# Designing a nanobody against HPr

HPr is a small bacterial phosphocarrier protein that relays phosphoryl groups during sugar uptake. The site addressed here lay mainly on a helix near its C-terminus, with a neighbouring helix and a strand alongside.

Target sequence: MAERELTISNKLGLHARASAKLVQLASRYKAAVFISARGREVNAKSIMGLMLLAAPKGTPIKLRTDGEDADAALAAAVDLFERKFDEGE

Starting nanobody: QVQLVESGGGLVQPGGSLRLSCVASGFPVSTGINNWFRQAPGKEREFVAGVNGDDDFPYYADSVKGRFTVSRDDAKNTVYLQMNSLKPEDTGVYYCKRLDYRTVETLWGQGTQVTVSS

Predicted complex (target, then binder):
């Protein structure tokens, strides 16, 4: 199991396009991938879960991965947030 | 110790091409995610392109898709950025960045200047 806390930094936050990118990325890994914000944890492989979370820029979050490739999955998810979902801002 | 060293920057006319290199020391490029970022004057660093160390999967910012290609050569422990169809908007200092798979720690290079001007 691996965890990392970070703050959403892309301008639009976890809107539909960003959420779709996170689902696609997380689904490439065997590990379970979870994201928590404001006391609520959702499955990052579930577009419905991510859209309900809908966390804006500046929201503190926690990424949590568990499984065979949990370290690689966590690094990939952290990287996606750090590159602002490829949105430039 | 560990470091990333960029090279290959320069002055080029719009429509031109450059190839940047990022040589890694102290760790194999295969053990992390290897990215290129750039910073224009007065702006924040922005993601350009990157490649996974474990599966060679590439990522591109929307603004560079179709024009830039990221690749790597594990034997030389080097990550490349091929930049084609360069525009004045591509001007900036280009940095390589590594995110370690094991520790999730970040390492930055010192940057190489790219200037696209008539």
């Amino acid at each position: 199991m691996a965890e990392r806390e970070l703050t959403i930094s892309n301008k639009l936050g976890l809107h539909a396009r960003a959420s779709a990118k996170l689902v696609q990325l997380a689904s490439r890994y065997k590990a379970a991938v979870f994201i928590s914000a404001r006391g609520r944890e959702v499955n990052a492989k579930s577009i419905m879960g991510l859209m309900l979370l809908a966390a804006p820029k500046g929201t503190p979050i926690k990424l949590r991965t568990d499984g065979e490739d949990a370290d690689a999955a966590l690094a990939a998810a952290v990287d996606l947030f750090e590159r602002k979902f490829d949105e430039g801002e | 110790q560990v470091q990333l060293v960029e090279s290959g920057g320069g002055l080029v006319q719009p429509g031109g091409s450059l190839r940047l290199s990022c040589v890694a020391s102290g760790f194999p490029v295969s053990t992390g995610i290897n990215n290129w970022f750039r910073q224009a004057p007065g702006k924040e660093r922005e993601f350009v392109a990157g490649v996974n160390g474990d599966d060679d999967f590439p990522y591109y910012a929307d603004s560079v898709k179709g024009r830039f290609t990221v690749s790597r050569d594990d034997a030389k422990n080097t990550v490349y950025l091929q930049m084609n169809s360069l525009k004045p908007e591509d001007t900036g200092v280009y940095y390589c960045k590594r995110l370690d798979y094991r520790t999730v720690e970040t390492l930055w290079g010192q940057g190489t200047q790219v200037t696209v001007s008539s």

Residues are numbered sequentially along each chain, without an antibody numbering scheme. Those labelled HPr belong to the target, and all others to the nanobody. All structures and outcomes were computed by comparing predicted complexes, and none was measured. Each variant was compared with the parent sequence, meaning the best design up to that point.

## 1. Positions 35 and 59

With aspartate in place of Asn35 and leucine in place of Tyr59, the predicted change in binding was a large decrease. Framing the parent's contact with the target, Asn35 (CDR1) had hydrogen-bonded to HPr Asp79, while Tyr59 (CDR2) engaged HPr Arg28 and Arg83. The variant had no reliable modelled position; repulsion between the two aspartates may have contributed.

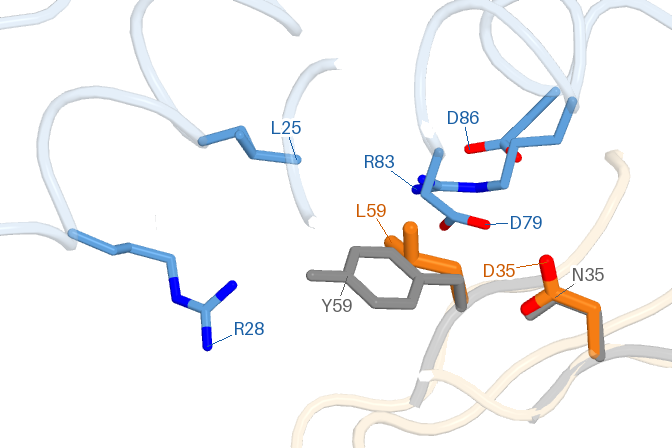
Asp35 and Leu59 overlaid on the parent's pose near HPr Arg28, Asp79 and Arg83, with old side chains gray, new ones orange and target residues blue. Only one of the repeated predictions is pictured each time, with dashes for its possible hydrogen bonds; the discussion ignores those that don't recur across predictions.

## 2. Positions 101 and 104

When it came to phenylalanine in place of Tyr101 and isoleucine in place of Val104, both in CDR3, predicted binding stayed about the same. Position 101 lost HPr Ala72, while position 104 added packing against HPr Arg4 and Ala75, perhaps an even trade.

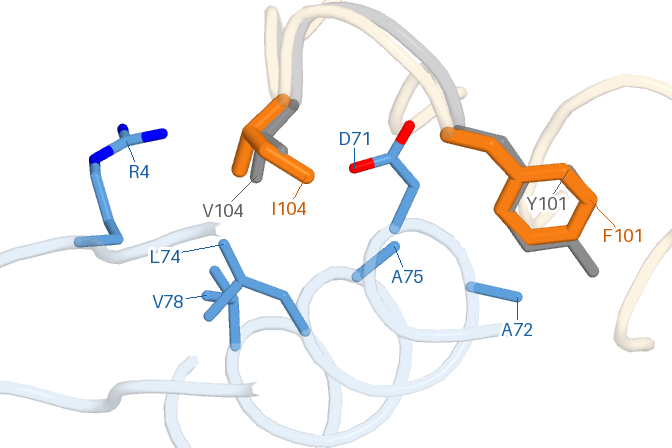
Phe101 and Ile104 near HPr Arg4, Ala72 and Ala75.

## 3. Positions 33 and 35

The sequence containing phenylalanine in place of Ile33 and aspartate in place of Asn35 was predicted to bind far more loosely. Ile33 had rested against HPr Ala75 and Asp79. No dependable complex emerged, leaving both added bulk and negative charge as suspects.

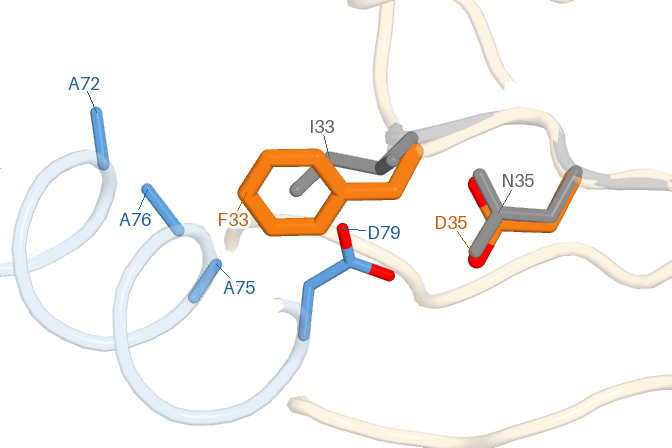
Phe33 and Asp35 overlaid on the parent's pose near HPr Ala75 and Asp79.

## 4. Positions 101 and 102

For glycine in place of Tyr101 and lysine in place of Arg102, predicted binding increased. Gly101 gave up the ring's packing on HPr Ala72 and Ala75, and Lys102, replacing an unengaged arginine, only grazed HPr Asp71. However, Asn52 and Asp54 gained hydrogen bonds to HPr Tyr29, so removing the ring may have let the nanobody settle better. This variant became the parent sequence.

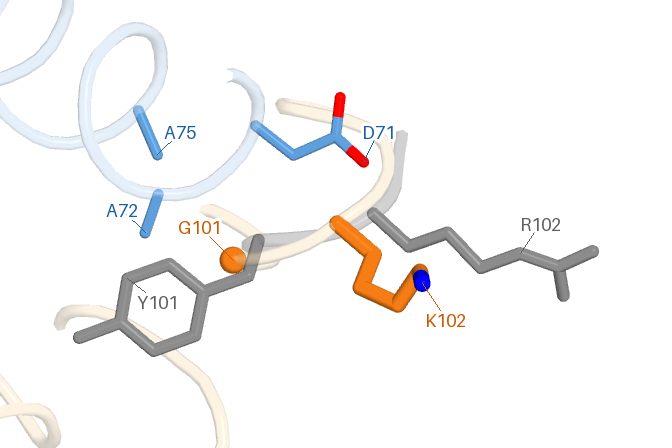
Gly101 and Lys102 near HPr Asp71, Ala72 and Ala75.

## 5. Positions 35 and 99

With leucine in place of Asn35 and threonine in place of Leu99, predicted binding got far worse. Leucine cannot reproduce the side-chain hydrogen bond to HPr Asp79, and threonine offers less nonpolar surface to HPr Ala75 and Val78. The modelled complex was too uncertain to interpret further.

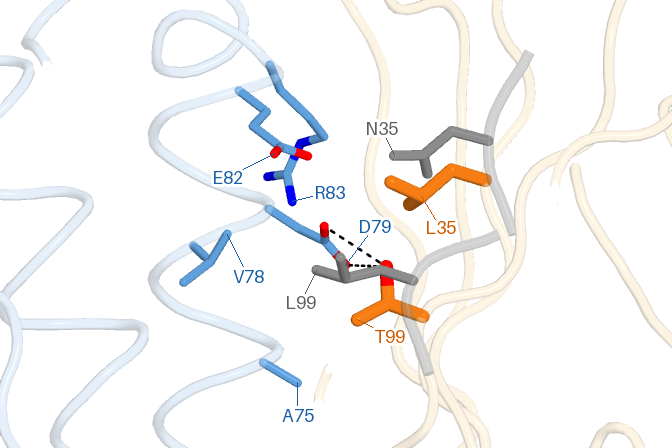
Leu35 and Thr99 near HPr Ala75, Val78 and Asp79.

## 6. Positions 57 and 104

The sequence containing glutamate in place of Phe57 and leucine in place of Val104 was predicted to bind more tightly. Phe57 had no stable contact in this parent, whereas Glu57 formed a salt bridge with HPr Arg28. Leu104 kept packing on HPr Arg4, Leu74 and Ala75, but lost HPr Val78 and the backbone hydrogen bond to HPr Arg4. Neither mutation could be credited alone, and both were carried forward.

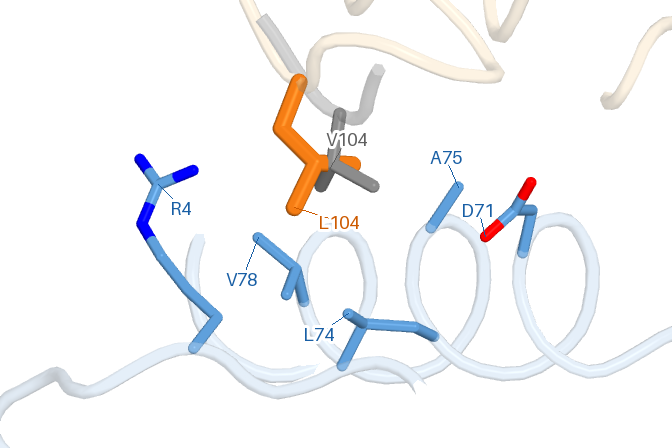
Leu104 near HPr Arg4, Leu74, Ala75 and Val78.

## 7. Positions 99 and 104

For isoleucine in place of Leu99 and glycine in place of Leu104, the predicted change was a large decrease in binding. Ile99 traded HPr Val78 for Ala75, and Gly104 gave up the packing around HPr Leu74. The nanobody shifted and Ile33 lost its original partners, suggesting that these leucines helped to position it.

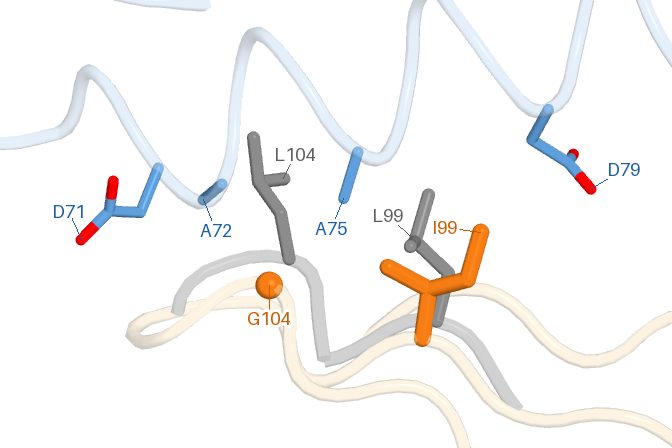
Ile99 and Gly104 near HPr Ala75 and Asp79, with the parent overlaid on the new pose.

## 8. Positions 35 and 59

When it came to arginine in place of Asn35 and glutamine in place of Tyr59, predicted binding got much worse. Arg35 formed a salt bridge with HPr Asp79 but brought its positive charge close to HPr Arg83. Gln59 still touched HPr Arg83 but lacked the hydrogen bond that Tyr59 now made to HPr Asp79. These costs apparently outweighed the new bridge.

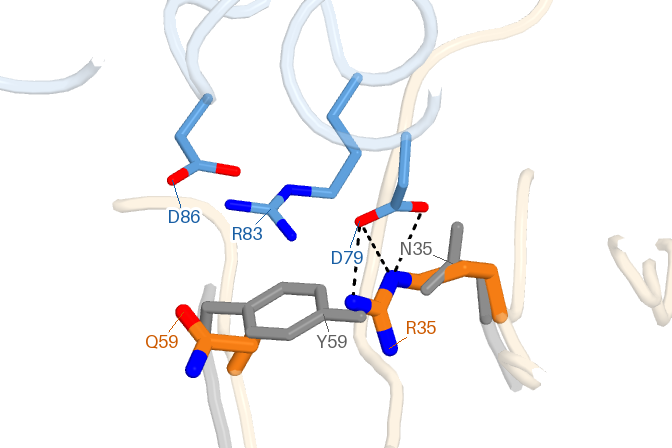
Arg35 and Gln59 near HPr Asp79 and Arg83.

## 9. Positions 97 and 104

The sequence containing serine in place of Lys97 and phenylalanine in place of Leu104 was predicted to bind far more loosely. Phe104 stayed well packed, reaching HPr Ala2 and Asp71. The likelier cost was in CDR3 at position 97, where the short, uncharged serine lost the salt bridge to HPr Glu82.

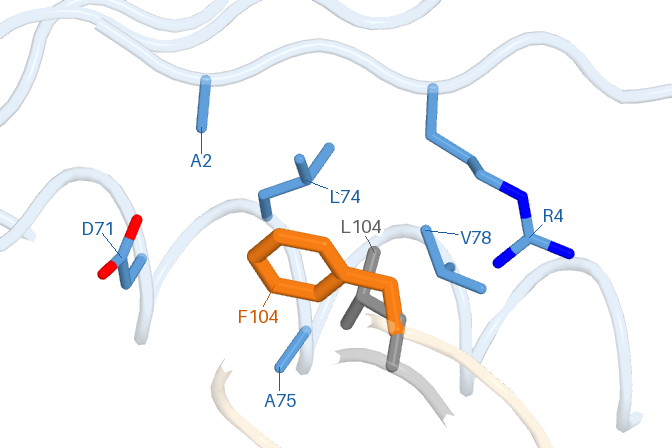
Phe104 near HPr Ala2, Arg4, Asp71 and Leu74.

## 10. Positions 55 and 101

With isoleucine in place of Asp55 and valine in place of Gly101, predicted binding increased. Ile55 exchanged a salt bridge with HPr Arg28 for packing against the same residue, whose long side chain is partly nonpolar. Val101 restored contact with HPr Ala72 and Ala75, plausibly filling the space without a ring's bulk. Although Tyr59 lost its hydrogen bond to HPr Asp79, this variant became the parent sequence.

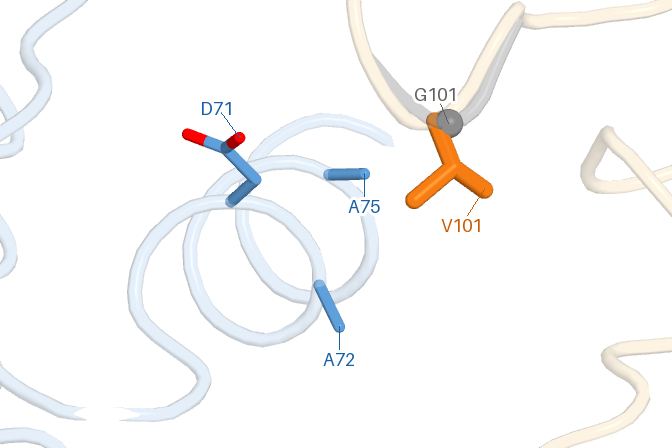
Val101 near HPr Asp71, Ala72 and Ala75.

## 11. Positions 99 and 101

With arginine in place of Leu99 and phenylalanine in place of Val101, predicted binding got worse. Arg99 paired with HPr Glu82 but approached the like charge of HPr Arg4 and left HPr Val78. Phe101 lost HPr Ala75, and Asp54 parted from HPr Tyr29, again hinting that a ring fitted poorly at 101.

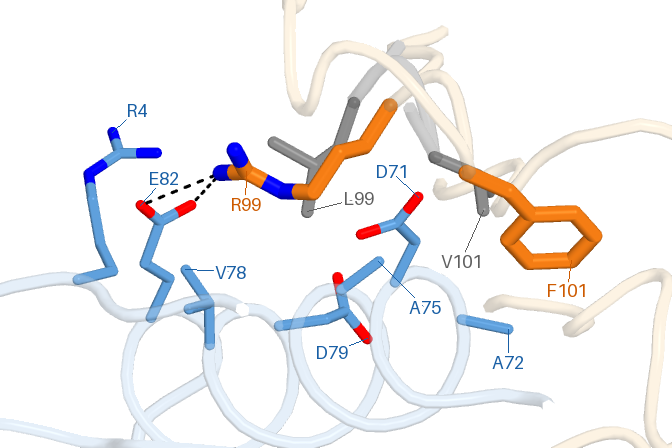
Arg99 and Phe101 near HPr Arg4, Ala72, Ala75 and Glu82.

## 12. Positions 33 and 55

The sequence containing arginine in place of Ile33 and tyrosine in place of Ile55 was predicted to bind more loosely. Arg33 kept the old packing and bridged to HPr Asp79, but also neared HPr Arg83. Tyr55 lost hold of HPr Arg28. Either repulsion or lost packing could have been responsible.

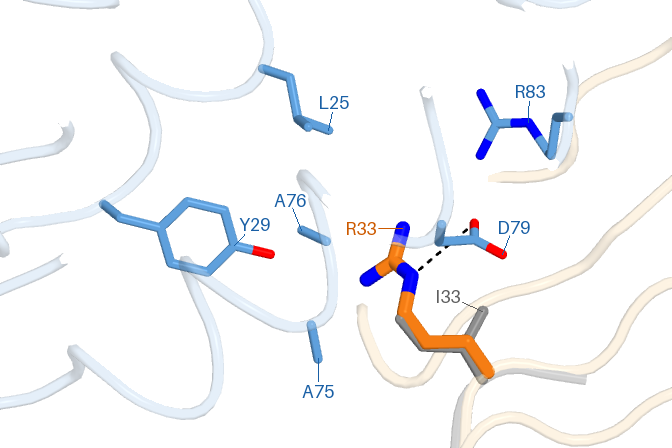
Arg33 near HPr Ala75, Asp79 and Arg83.

## 13. Positions 33 and 35

For valine in place of Ile33 and aspartate in place of Asn35, predicted binding decreased. The shorter Val33 no longer reached HPr Ala75, and Asp35 replaced the hydrogen bond to HPr Asp79 with a close approach of like charges, supporting the earlier suspicion of repulsion.

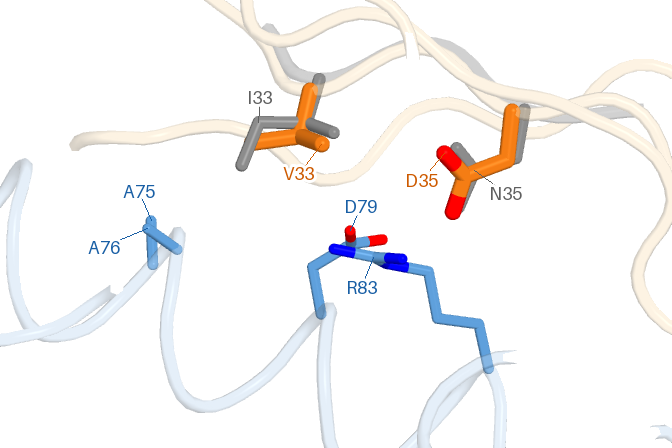
Val33 and Asp35 near HPr Ala75 and Asp79.

## 14. Positions 52 and 104

When it came to tyrosine in place of Asn52 and tryptophan in place of Leu104, predicted binding got far worse. Tyr52, replacing a marginal contact, reached HPr Leu25, Ala76 and Arg83. Trp104 added HPr Val78 but lost the backbone hydrogen bond to HPr Arg4, which this parent had regained. Lys97 lost its salt bridge and Leu99 much of its packing, so the large rings may have displaced more valuable contacts.

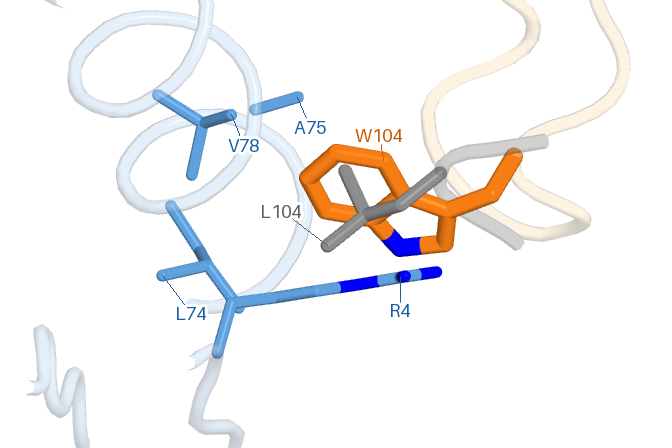
Trp104 near HPr Arg4, Leu74, Ala75 and Val78.

## 15. Positions 99 and 104

The sequence containing arginine in place of both Leu99 and Leu104 was predicted to bind about as tightly as the parent. Arg99 again sat near HPr Arg4 and paired with HPr Glu82. Arg104 exchanged its packing for a salt bridge to HPr Asp71 and a hydrogen bond to the backbone of HPr Glu3. Polar gains apparently offset nonpolar losses, and the parent was retained.

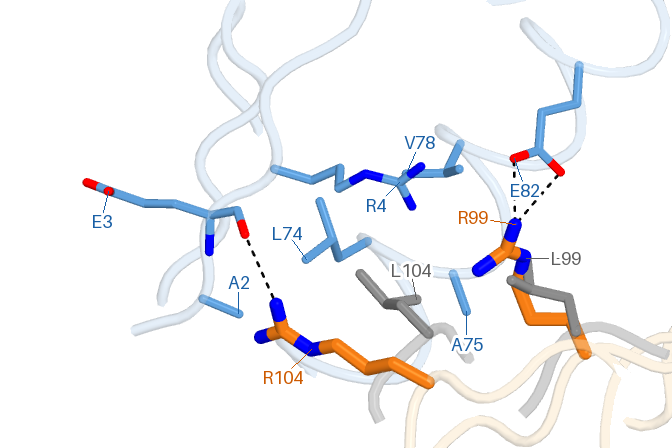
Arg99 and Arg104 near HPr Glu3, Arg4 and Glu82.

## 16. Positions 52 and 101

For leucine in place of Asn52 and aspartate in place of Val101, the predicted change was a large decrease in binding. Leu52 gained packing on HPr Ala76, but Asp101 lost the valine's packing and only skimmed HPr Asp71 and Ala75. A carboxylate was probably ill suited to alanines bordered by an acid.

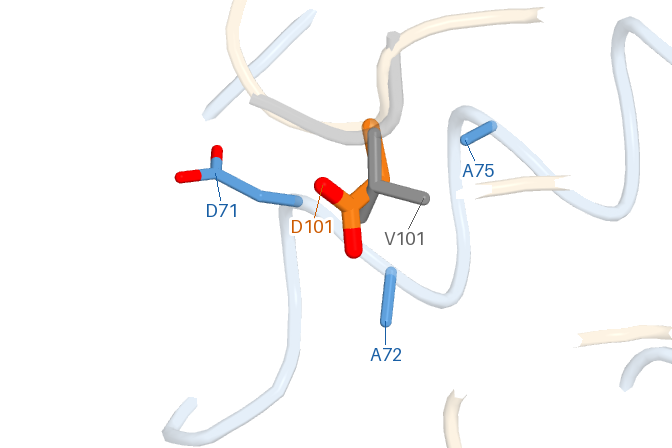
Asp101 near HPr Asp71, Ala72 and Ala75.

## 17. Positions 59 and 97

With tryptophan in place of Tyr59 and threonine in place of Lys97, predicted binding got much worse. Trp59 preserved the packing on HPr Arg83, but Thr97 lost the salt bridge to HPr Glu82. Together with variants 9 and 14, this pointed to that bridge as an anchor.

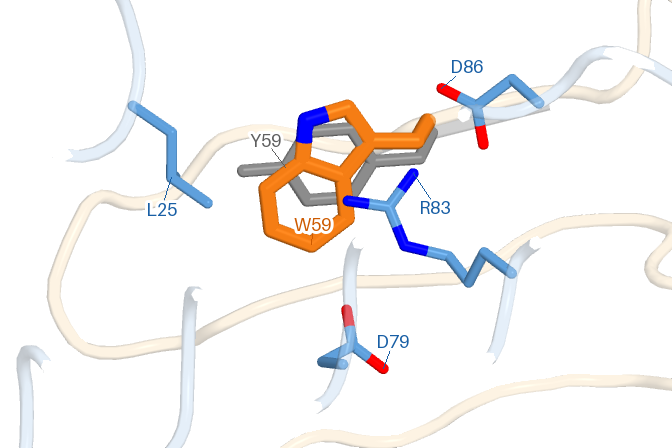
Trp59 near HPr Leu25, Asp79 and Arg83.

## 18. Positions 55 and 101

The sequence containing aspartate in place of Ile55 and tyrosine in place of Val101 was predicted to bind far more loosely. Both mutations restored starting residues. Asp55 traded packing for its old salt bridge with HPr Arg28, while Tyr101 lost HPr Ala72. Asp54 parted from HPr Tyr29, as it had with Phe101 in variant 11.

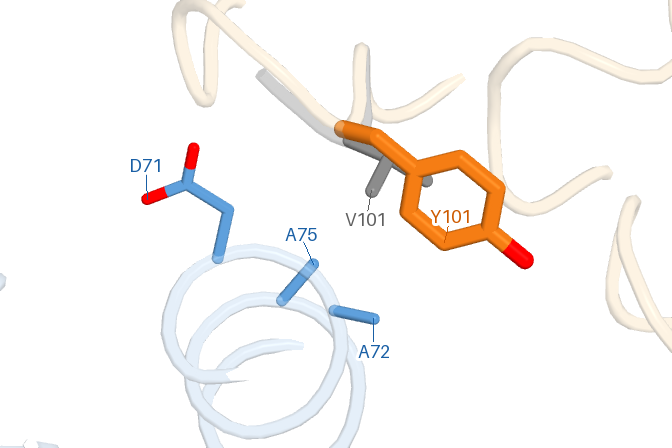
Tyr101 near HPr Asp71, Ala72 and Ala75.

## The resulting design

Variant 10 was the best overall, with a confidently modelled interface and far better predicted binding than the starting nanobody. It carried Ile55, Glu57, Val101, Lys102 and Leu104.

Final sequence: QVQLVESGGGLVQPGGSLRLSCVASGFPVSTGINNWFRQAPGKEREFVAGVNGDIDEPYYADSVKGRFTVSRDDAKNTVYLQMNSLKPEDTGVYYCKRLDVKTLETLWGQGTQVTVSS

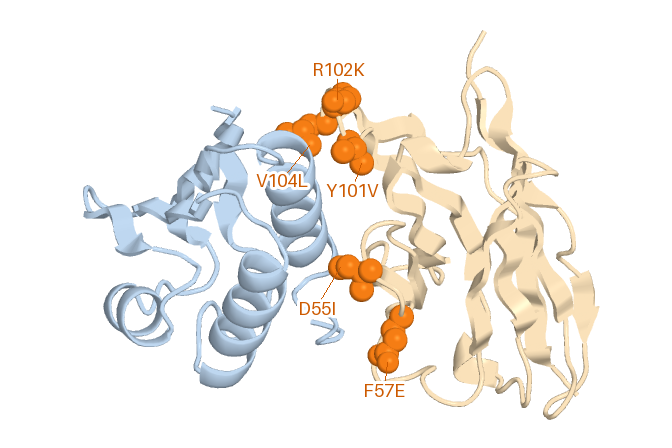
The final complex, with HPr pale blue, the nanobody pale orange and the mutated side chains as orange spheres.

## What HPr wants from a binder

Because mutations came in pairs, preferences at single positions remained inferences. The predictions favored aliphatic side chains along the HPr helix: isoleucine at 33 and leucine at 99 around HPr Ala75, a compact valine at 101 over HPr Ala72, and leucine at 104 beside HPr Arg4 and Leu74. Arginines at 99 and 104 together were tolerated without gain.

Among polar contacts, the predictions favored neutral asparagine at 35 for HPr Asp79 and lysine at 97 for HPr Glu82. Phe47 and Tyr59 covered HPr Arg83, Ile55 lay against HPr Arg28, and Asp54 hydrogen-bonded to HPr Tyr29. The Glu57 salt bridge came and went and was absent from the final model, so it appeared less central.

The predictions argued against acids at 35 or 101, arginines at 33 or 35 beside HPr Arg83, short replacements for Lys97, glycine at 104, and returning a ring to 101. New salt bridges and bulkier residues offered no predicted advantage when they brought like charges together or displaced the anchoring contacts.